Student: The target is a pyridoxamine 5'-phosphate oxidase N-terminal domain-containing protein from the Terrabacteria group.

Target sequence: MNTIPDSHRDLFDGAHIATLSTLGADGTPQVTALWYLADGDTVATSLMTSRQKYKNILAHPKATLFIIDPANPFRTLEIRADASIESDPDLALFDRVVRRYGQDPATFPAPREDRVVLRLTPTRVVAQG

Starting nanobody, numbered sequentially along the chain: QLQLVETGGGLVKPGGSLRLSCVVSGFTLRSYFMAWVRQAPGKELEWVSTIEGRIGDTYYEDSVRGRFTISTDNAKNTLYLQMSSLKPEDTAVYYCARVRTLVGGRIYRADPWGQGTQVTVSS

Co-folded model of the target and the binder:
Amino acid sequence: MNTIPDSHRDLFDGAHIATLSTLGADGTPQVTALWYLADGDTVATSLMTSRQKYKNILAHPKATLFIIDPANPFRTLEIRADASIESDPDLALFDRVVRRYGQDPATFPAPREDRVVLRLTPTRVVAQG
Amino acid sequence: QLQLVETGGGLVKPGGSLRLSCVVSGFTLRSYFMAWVRQAPGKELEWVSTIEGRIGDTYYEDSVRGRFTISTDNAKNTLYLQMSSLKPEDTAVYYCARVRTLVGGRIYRADPWGQGTQVTVSS
């Protein structure tokens, strides 16, 4: 229940746009789109420390990642997870994410300052389709 | 070579104050989360405080909140812990550490660690 099933491993390992849900201080969910890396059964992604989702994670270290198969909207993967923060001072993780999604980190037009790694460790995985 | 060197420990009476310093070499502390961790005689390591090096957001263990202040001087690449209203229960070796992993603002994994400085609170 806390591992990625073989039936949906291709969806997890793919370079799809995922949604991330974090919990605001008042209990309101915030949902945003993001790029990520599959790292074994964990998820890694780059966040700026100025973003609300980062602040939400520090206050409440849980998140949910959701992936819809772009070729089949009934095929989905929900990953409920514990969240942790790691430094990315050399931007090694950020650069890996950018390359995974087909872009060149040297020219990709995104801010490089104040980035950290968000790591999600699955506690419950729900696959459909 | 990554090095963390703690100084400023010593013997102090209850109610007293000390300031610990941790001089960092081999990396820029501003780029990392930094922490103080302590170990009392015969006890496990206990997280004390964490600071985010760039923005300066701080986090404290409940028993030290309001008595201890973590801070940095980026020009000197030095981490501080200002301790006041010291109690016998604060007696421990105090370590500074570079945080590898945070969960909810608390240290989960750290590397490197300093050698530690002894703080003894006794009448």
């Amino acid at each position: 229940m806390n591992t990625i099933p073989d039936s949906h491993r291709d969806l997890f390992d793919g370079a799809h746009i995922a949604t991330l849900s974090t919990l605001g201080a008042d209990g309101t969910p915030q949902v945003t789109a993001l790029w990520y890396l599959a790292d074994g059964d964990t998820v890694a992604t780059s966040l700026m420390t100025s973003r609300q989702k980062y602040k939400n994670i520090l206050a409440h270290p849980k998140a949910t990642l959701f992936i819809i198969d772009p070729a089949n909207p009934f095929r989905t993967l929900e990953i409920r997870a514990d969240a942790s923060i790691e430094s990315d001072p050399d931007l090694a993780l950020f650069d890996r994410v950018v390359r995974r999604y087909g872009q060149d980190p040297a020219t990709f037009p995104a801010p490089r300052e104040d980035r950290v790694v968000l790591r999600l460790t699955p506690t419950r995985v729900v696959a459909q389709g | 070579q990554l090095q963390l060197v703690e100084t400023g420990g010593g013997l102090v009476k209850p109610g007293g104050s000390l300031r610990l310093s941790c001089v960092v070499s081999g990396f820029t502390l501003r780029s990392y989360f930094m922490a103080w961790v302590r170990q009392a005689p015969g006890k496990e390591l206990e997280w004390v405080s964490t600071i985010e090096g760039r923005i300066g957001d701080t986090y404290y263990e409940d028993s030290v909140r309001g008595r201890f202040t973590i801070s940095t001087d980026n020009a000197k690449n030095t981490l501080y812990l200002q301790m006041s209203s010291l109690k016998p229960e604060d007696t421990a070796v105090y370590y500074c550490a570079r945080v590898r992993t945070l969960v909810g603002g608390r240290i989960y994994r750290a590397d490197p660690w300093g050698q530690g400085t002894q703080v003894t609170v006794s009448s």

Tutor: Every structure and binding outcome here is predicted rather than measured.

Student: Claim: the nanobody's L102->V/G105->F variant and the starting design bind about equally. True or false?

Tutor: False; the variant is predicted to bind worse. In CDR3, L102 rests against the target's strand residue I85, and their backbones share a hydrogen bond, while the binder's G105 grazes target L58. The variant has no reliable pose, and neither edit can be blamed alone. The starting design remains the template, the best design so far.

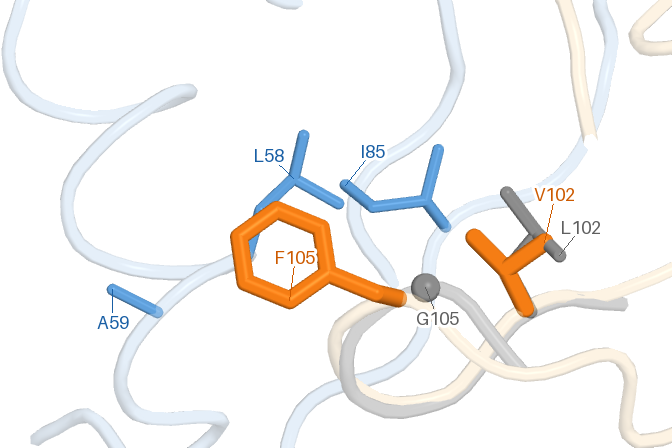
L102->V/G105->F near target L58, A59 and I85, with old side chains gray, new ones orange and target residues blue. Dashes in these pictures mark polar contacts in a single prediction; the description keeps to bonds found in a majority of the models.

Student: Is S31->N bad news for binding?

Tutor: Neither good nor bad, by prediction. Serine and asparagine, both small and polar, lie against target P89 from this CDR1 position. The template keeps serine.

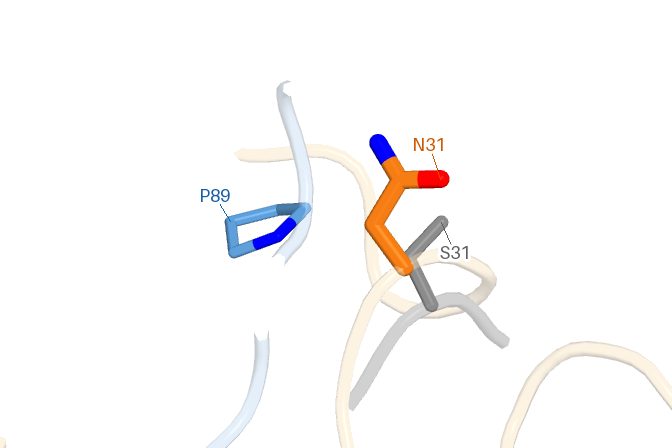
S31->N beside target P89.

Student: Which binds more tightly, E52->F/R54->S or the template?

Tutor: The variant is expected to, and it becomes the template. In CDR2, E52 has no consistent contact, whereas F52 lies against target T49, D114 and V116. The binder's R54 forms a salt bridge with D114, which S54 replaces with a hydrogen bond. Covering that patch with a ring and removing a negative charge near an aspartate may outweigh the lost bridge, but the edits are not tested separately.

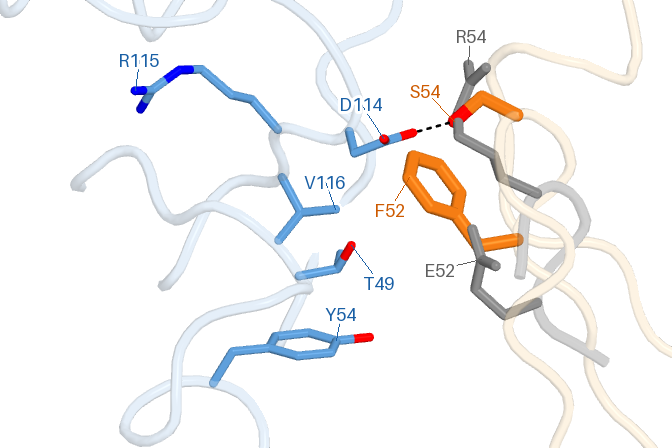
E52->F/R54->S with target T49, Y54, D114, R115 and V116.

Student: Classify F52->N/R100->S as affinity-enhancing, affinity-reducing or neutral.

Tutor: Predicted neutral, so neither edit is kept. N52 only brushes target T49 and Y54, giving up the ring's packing. In CDR3, R100 skims target I85, E86 and S87, and S100 still skims I85 and E86. The binder's I55 now settles against target T49, which may offset the missing ring.

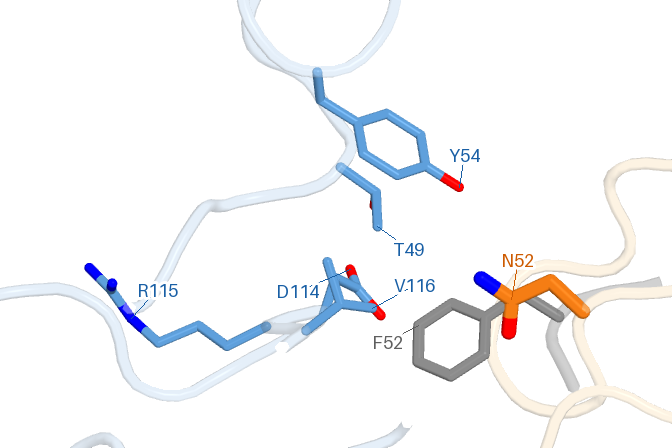
F52->N with target T49, Y54, D114, R115 and V116.

Student: Does I55->T improve binding?

Tutor: Yes, in the prediction, and it joins the template. I55 in CDR2 hardly reaches target T49 and D114, whereas T55 sits against D114. A smaller, polar side chain plausibly suits that charged loop residue better, although no hydrogen bond appears between them.

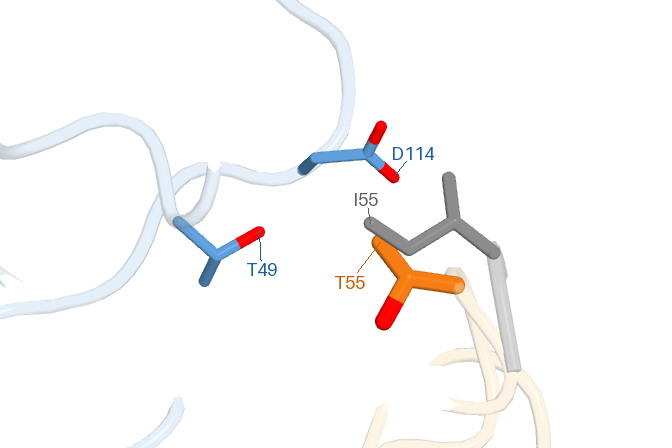
I55->T near target T49 and D114.

Student: True or false: S54->D/T101->L and the template bind about equally?

Tutor: False; computed binding is far worse, and the template stands. Its S54 hydrogen-bonds to target D114, and its T101 in CDR3 lightly touches target S84, I85 and E86. The variant cannot be placed with confidence. Repulsion between the new aspartate and D114 is a reasonable guess, but the bulkier leucine could also crowd the target strand.

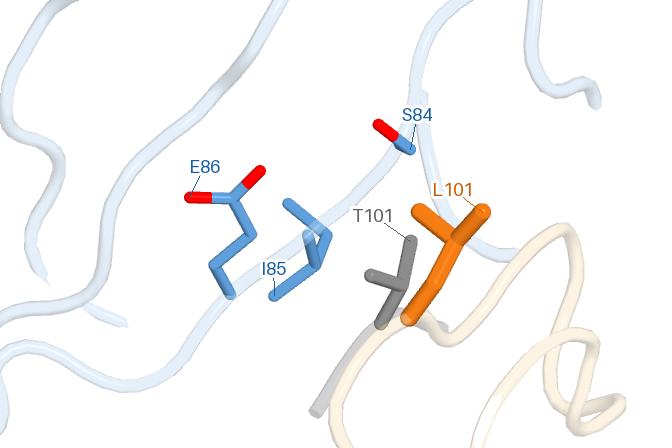
T101->L, with the variant laid onto the template's pose, beside target S84, I85 and E86.

Student: Is G105->P bad news?

Tutor: No, the prediction is good news, and P105 enters the template. Glycine and proline at this CDR3 position both just graze target L58. Meanwhile, the binder's F52 loses its packing with target D114, and its Y59 loses a hydrogen bond to target Y54. The contacts therefore don't explain the gain; proline may stiffen the loop in a useful shape.

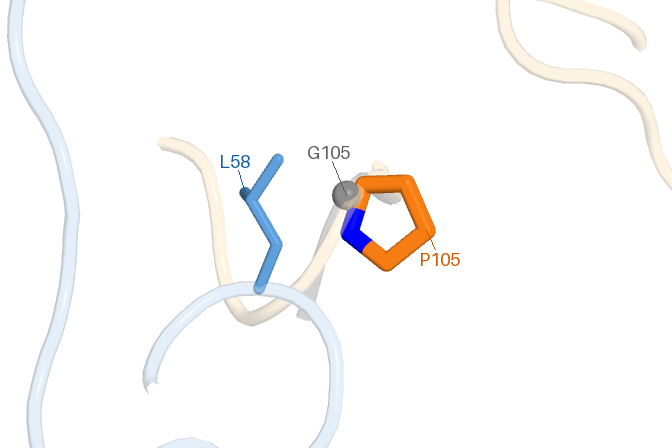
G105->P near target L58.

Student: Compare T55->I with the template: which binds more tightly?

Tutor: The template, by a wide predicted margin, so T55 stays. Threonine leans on target D114, while isoleucine finds no stable partner, and the binder's S54 also loses its hydrogen bond to D114. This agrees with the earlier round at position 55 and suggests that threonine helps hold its neighbor in place.

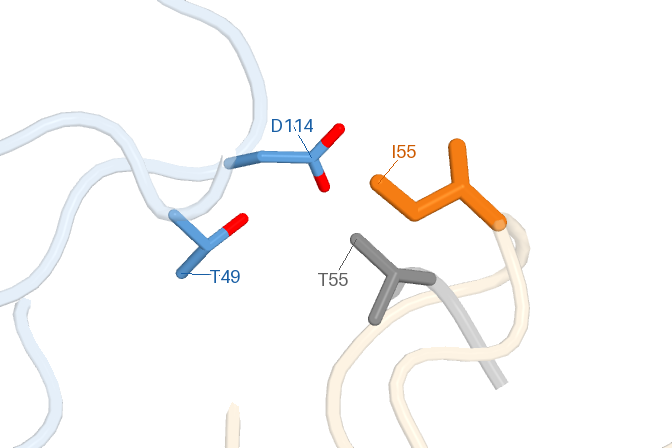
T55->I near target T49 and D114.

Student: Does Y59->A improve binding?

Tutor: No, modelled binding gets worse, and the edit is dropped. Y59 in CDR2 lies against L58 on a target helix, while A59 makes no lasting contact. A methyl group is probably too short to cover that hydrophobic side chain.

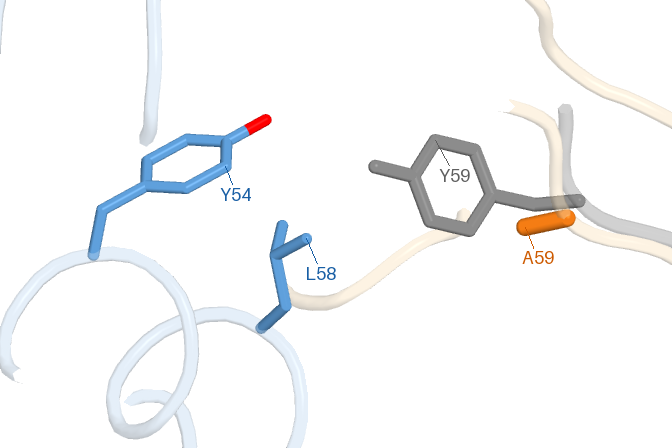
Y59->A with target Y54 and L58.

Student: Is S31->H affinity-enhancing, affinity-reducing or neutral?

Tutor: Neutral, as computed, leaving the template unchanged. Histidine meets target P89 just as serine does, so the larger ring seems to add little.

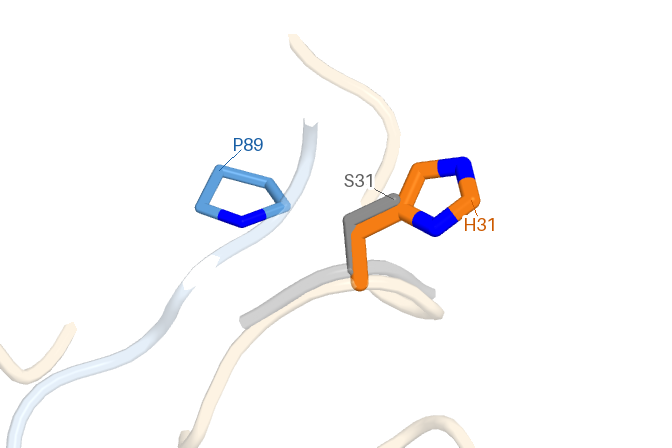
S31->H beside target P89.

Student: Claim: L102->I binds about as well as the template. True or false?

Tutor: False; it is predicted to bind worse, so leucine stays. Both residues pack against target I85 and make the backbone hydrogen bond, and the binder's F52 even regains contact with target D114. Those contacts don't account for the loss. Isoleucine branches closer to the backbone, which may fit less comfortably against the strand; valine, in the first round, has the same branching.

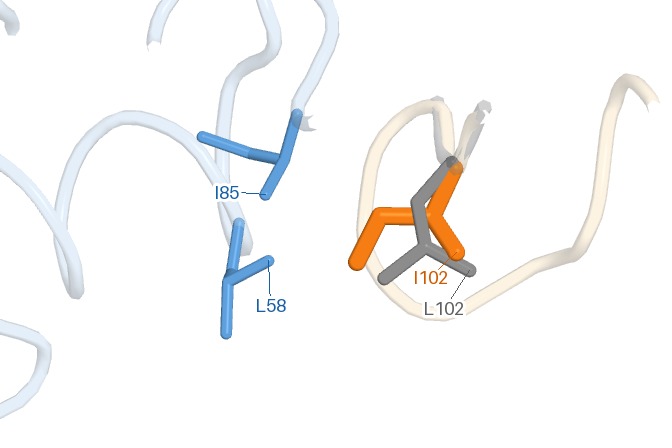
L102->I with target L58 and I85.

Student: Is S31->N/T58->A/I107->V bad news for binding?

Tutor: No, it is expected to help, and all three edits pass into the template. N31 lies against target P89 as serine does. Binder positions 58 in CDR2 and 107 in CDR3 have no sustained target contact before or after, while F52 recovers its packing with target D114. S31->N alone is neutral on an earlier template, so an indirect effect of the other edits is possible, but none can be credited individually.

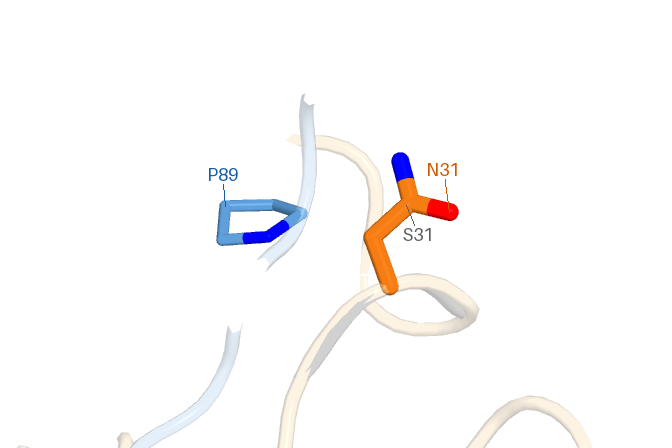
S31->N next to target P89.

Student: Which is the tighter binder, L102->Y or the template?

Tutor: The template, by far, in the prediction, and it is retained. Its L102 provides packing and a backbone hydrogen bond at target I85; with tyrosine, no dependable pose emerges. The large ring may not fit where the two backbones meet.

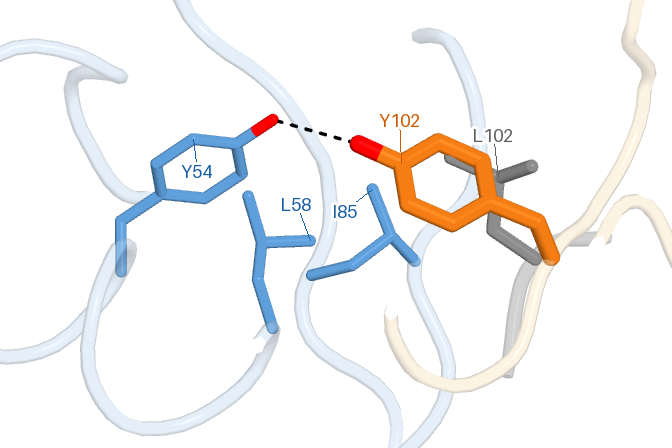
L102->Y with target Y54, L58 and I85.

Student: Does T101->V improve binding?

Tutor: No, it is modelled as roughly neutral, and threonine stays. These similarly shaped residues both skim target S84, I85 and E86, which suggests that the hydroxyl contributes little.

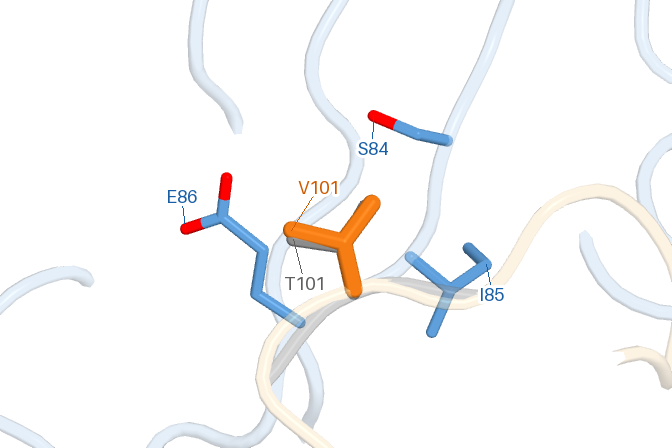
T101->V beside target S84, I85 and E86.

Student: How would you classify the effect of Y59->A/L102->R/G104->P on affinity?

Tutor: Strongly affinity-reducing, by prediction, so none is kept. In the template, Y59 covers target L58, L102 pairs with target I85, and G104 in CDR3 brushes target I57, L58 and P61. The variant has no trustworthy pose to compare. Y59->A is already unfavorable alone; a charge at a hydrophobic contact and a proline restricting the loop could add to that, in unknown shares.

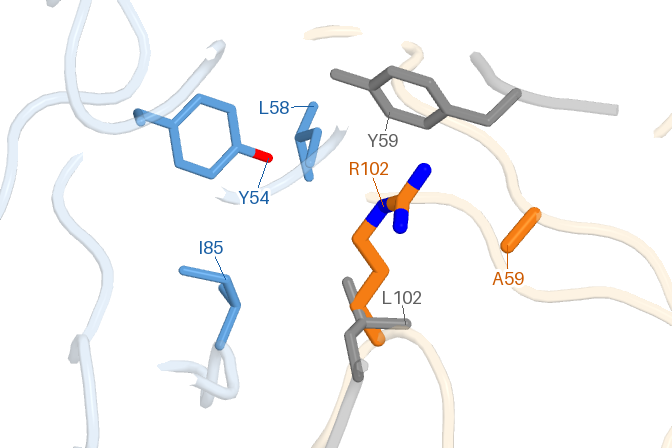
Y59->A/L102->R with target Y54, L58 and I85.

Student: True or false: Y59->F/L102->N and the template bind about equally?

Tutor: False; the variant's computed binding is far worse, and the template holds. F59 still rests on target L58. N102 keeps the packing and backbone pairing with target I85 and adds a hydrogen bond to that residue's backbone. Yet the pose shifts. The binder's N31 leaves target P89, and its F33 loses both packing with target V116 and a backbone hydrogen bond to target S87. F33 now presses against target E86 and S87, and the binder's T55 against target T49. A polar residue replacing leucine may drive this rearrangement, though the loss of the tyrosine hydroxyl could contribute.

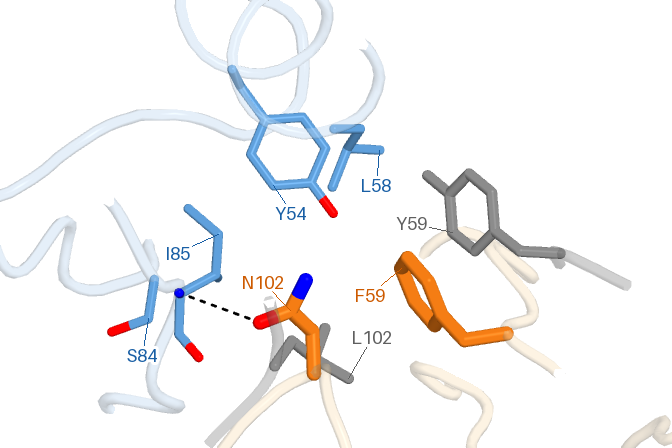
Y59->F/L102->N with target Y54, L58, S84 and I85.

Student: Which design is best overall?

Tutor: The template carrying S31->N/E52->F/R54->S/I55->T/T58->A/G105->P/I107->V. It is predicted to bind far better than the starting design, and its interface is modelled with confidence.

Its sequence: QLQLVETGGGLVKPGGSLRLSCVVSGFTLRNYFMAWVRQAPGKELEWVSTIFGSTGDAYYEDSVRGRFTISTDNAKNTLYLQMSSLKPEDTAVYYCARVRTLVGPRVYRADPWGQGTQVTVSS

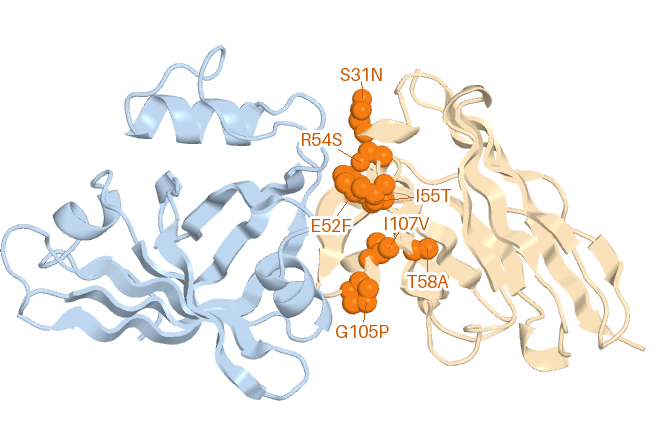
The whole final complex, with the target pale blue, the binder pale orange and side chains that differ from the start as orange spheres.

Student: What does this target want from a binder?

Tutor: The predictions favor leucine at binder position 102, pairing backbone to backbone with target I85 and packing against it. Even isoleucine does worse, tyrosine does far worse, and every combination containing valine, arginine or asparagine there loses. They also favor a large side chain such as tyrosine at binder position 59, rather than alanine, to reach target L58.

Around target D114, the preferred binder residues are small and polar: serine at 54 for a hydrogen bond and threonine at 55 for packing. Isoleucine at 55 is best avoided, and probably a negative charge at 54. The binder's F52 covers target T49, D114 and V116, although a paired edit replaces it without clear cost. Proline is favored over glycine at binder position 105, perhaps for loop shape.

The binder's Y32 against target S87 and P89, its F33 against target I85 and V116, and its V103 against target P61 complete the modelled interface, but no round tests them. Binder positions 31 and 101 look more tolerant: serine, asparagine or histidine serves at the former, and threonine or valine at the latter.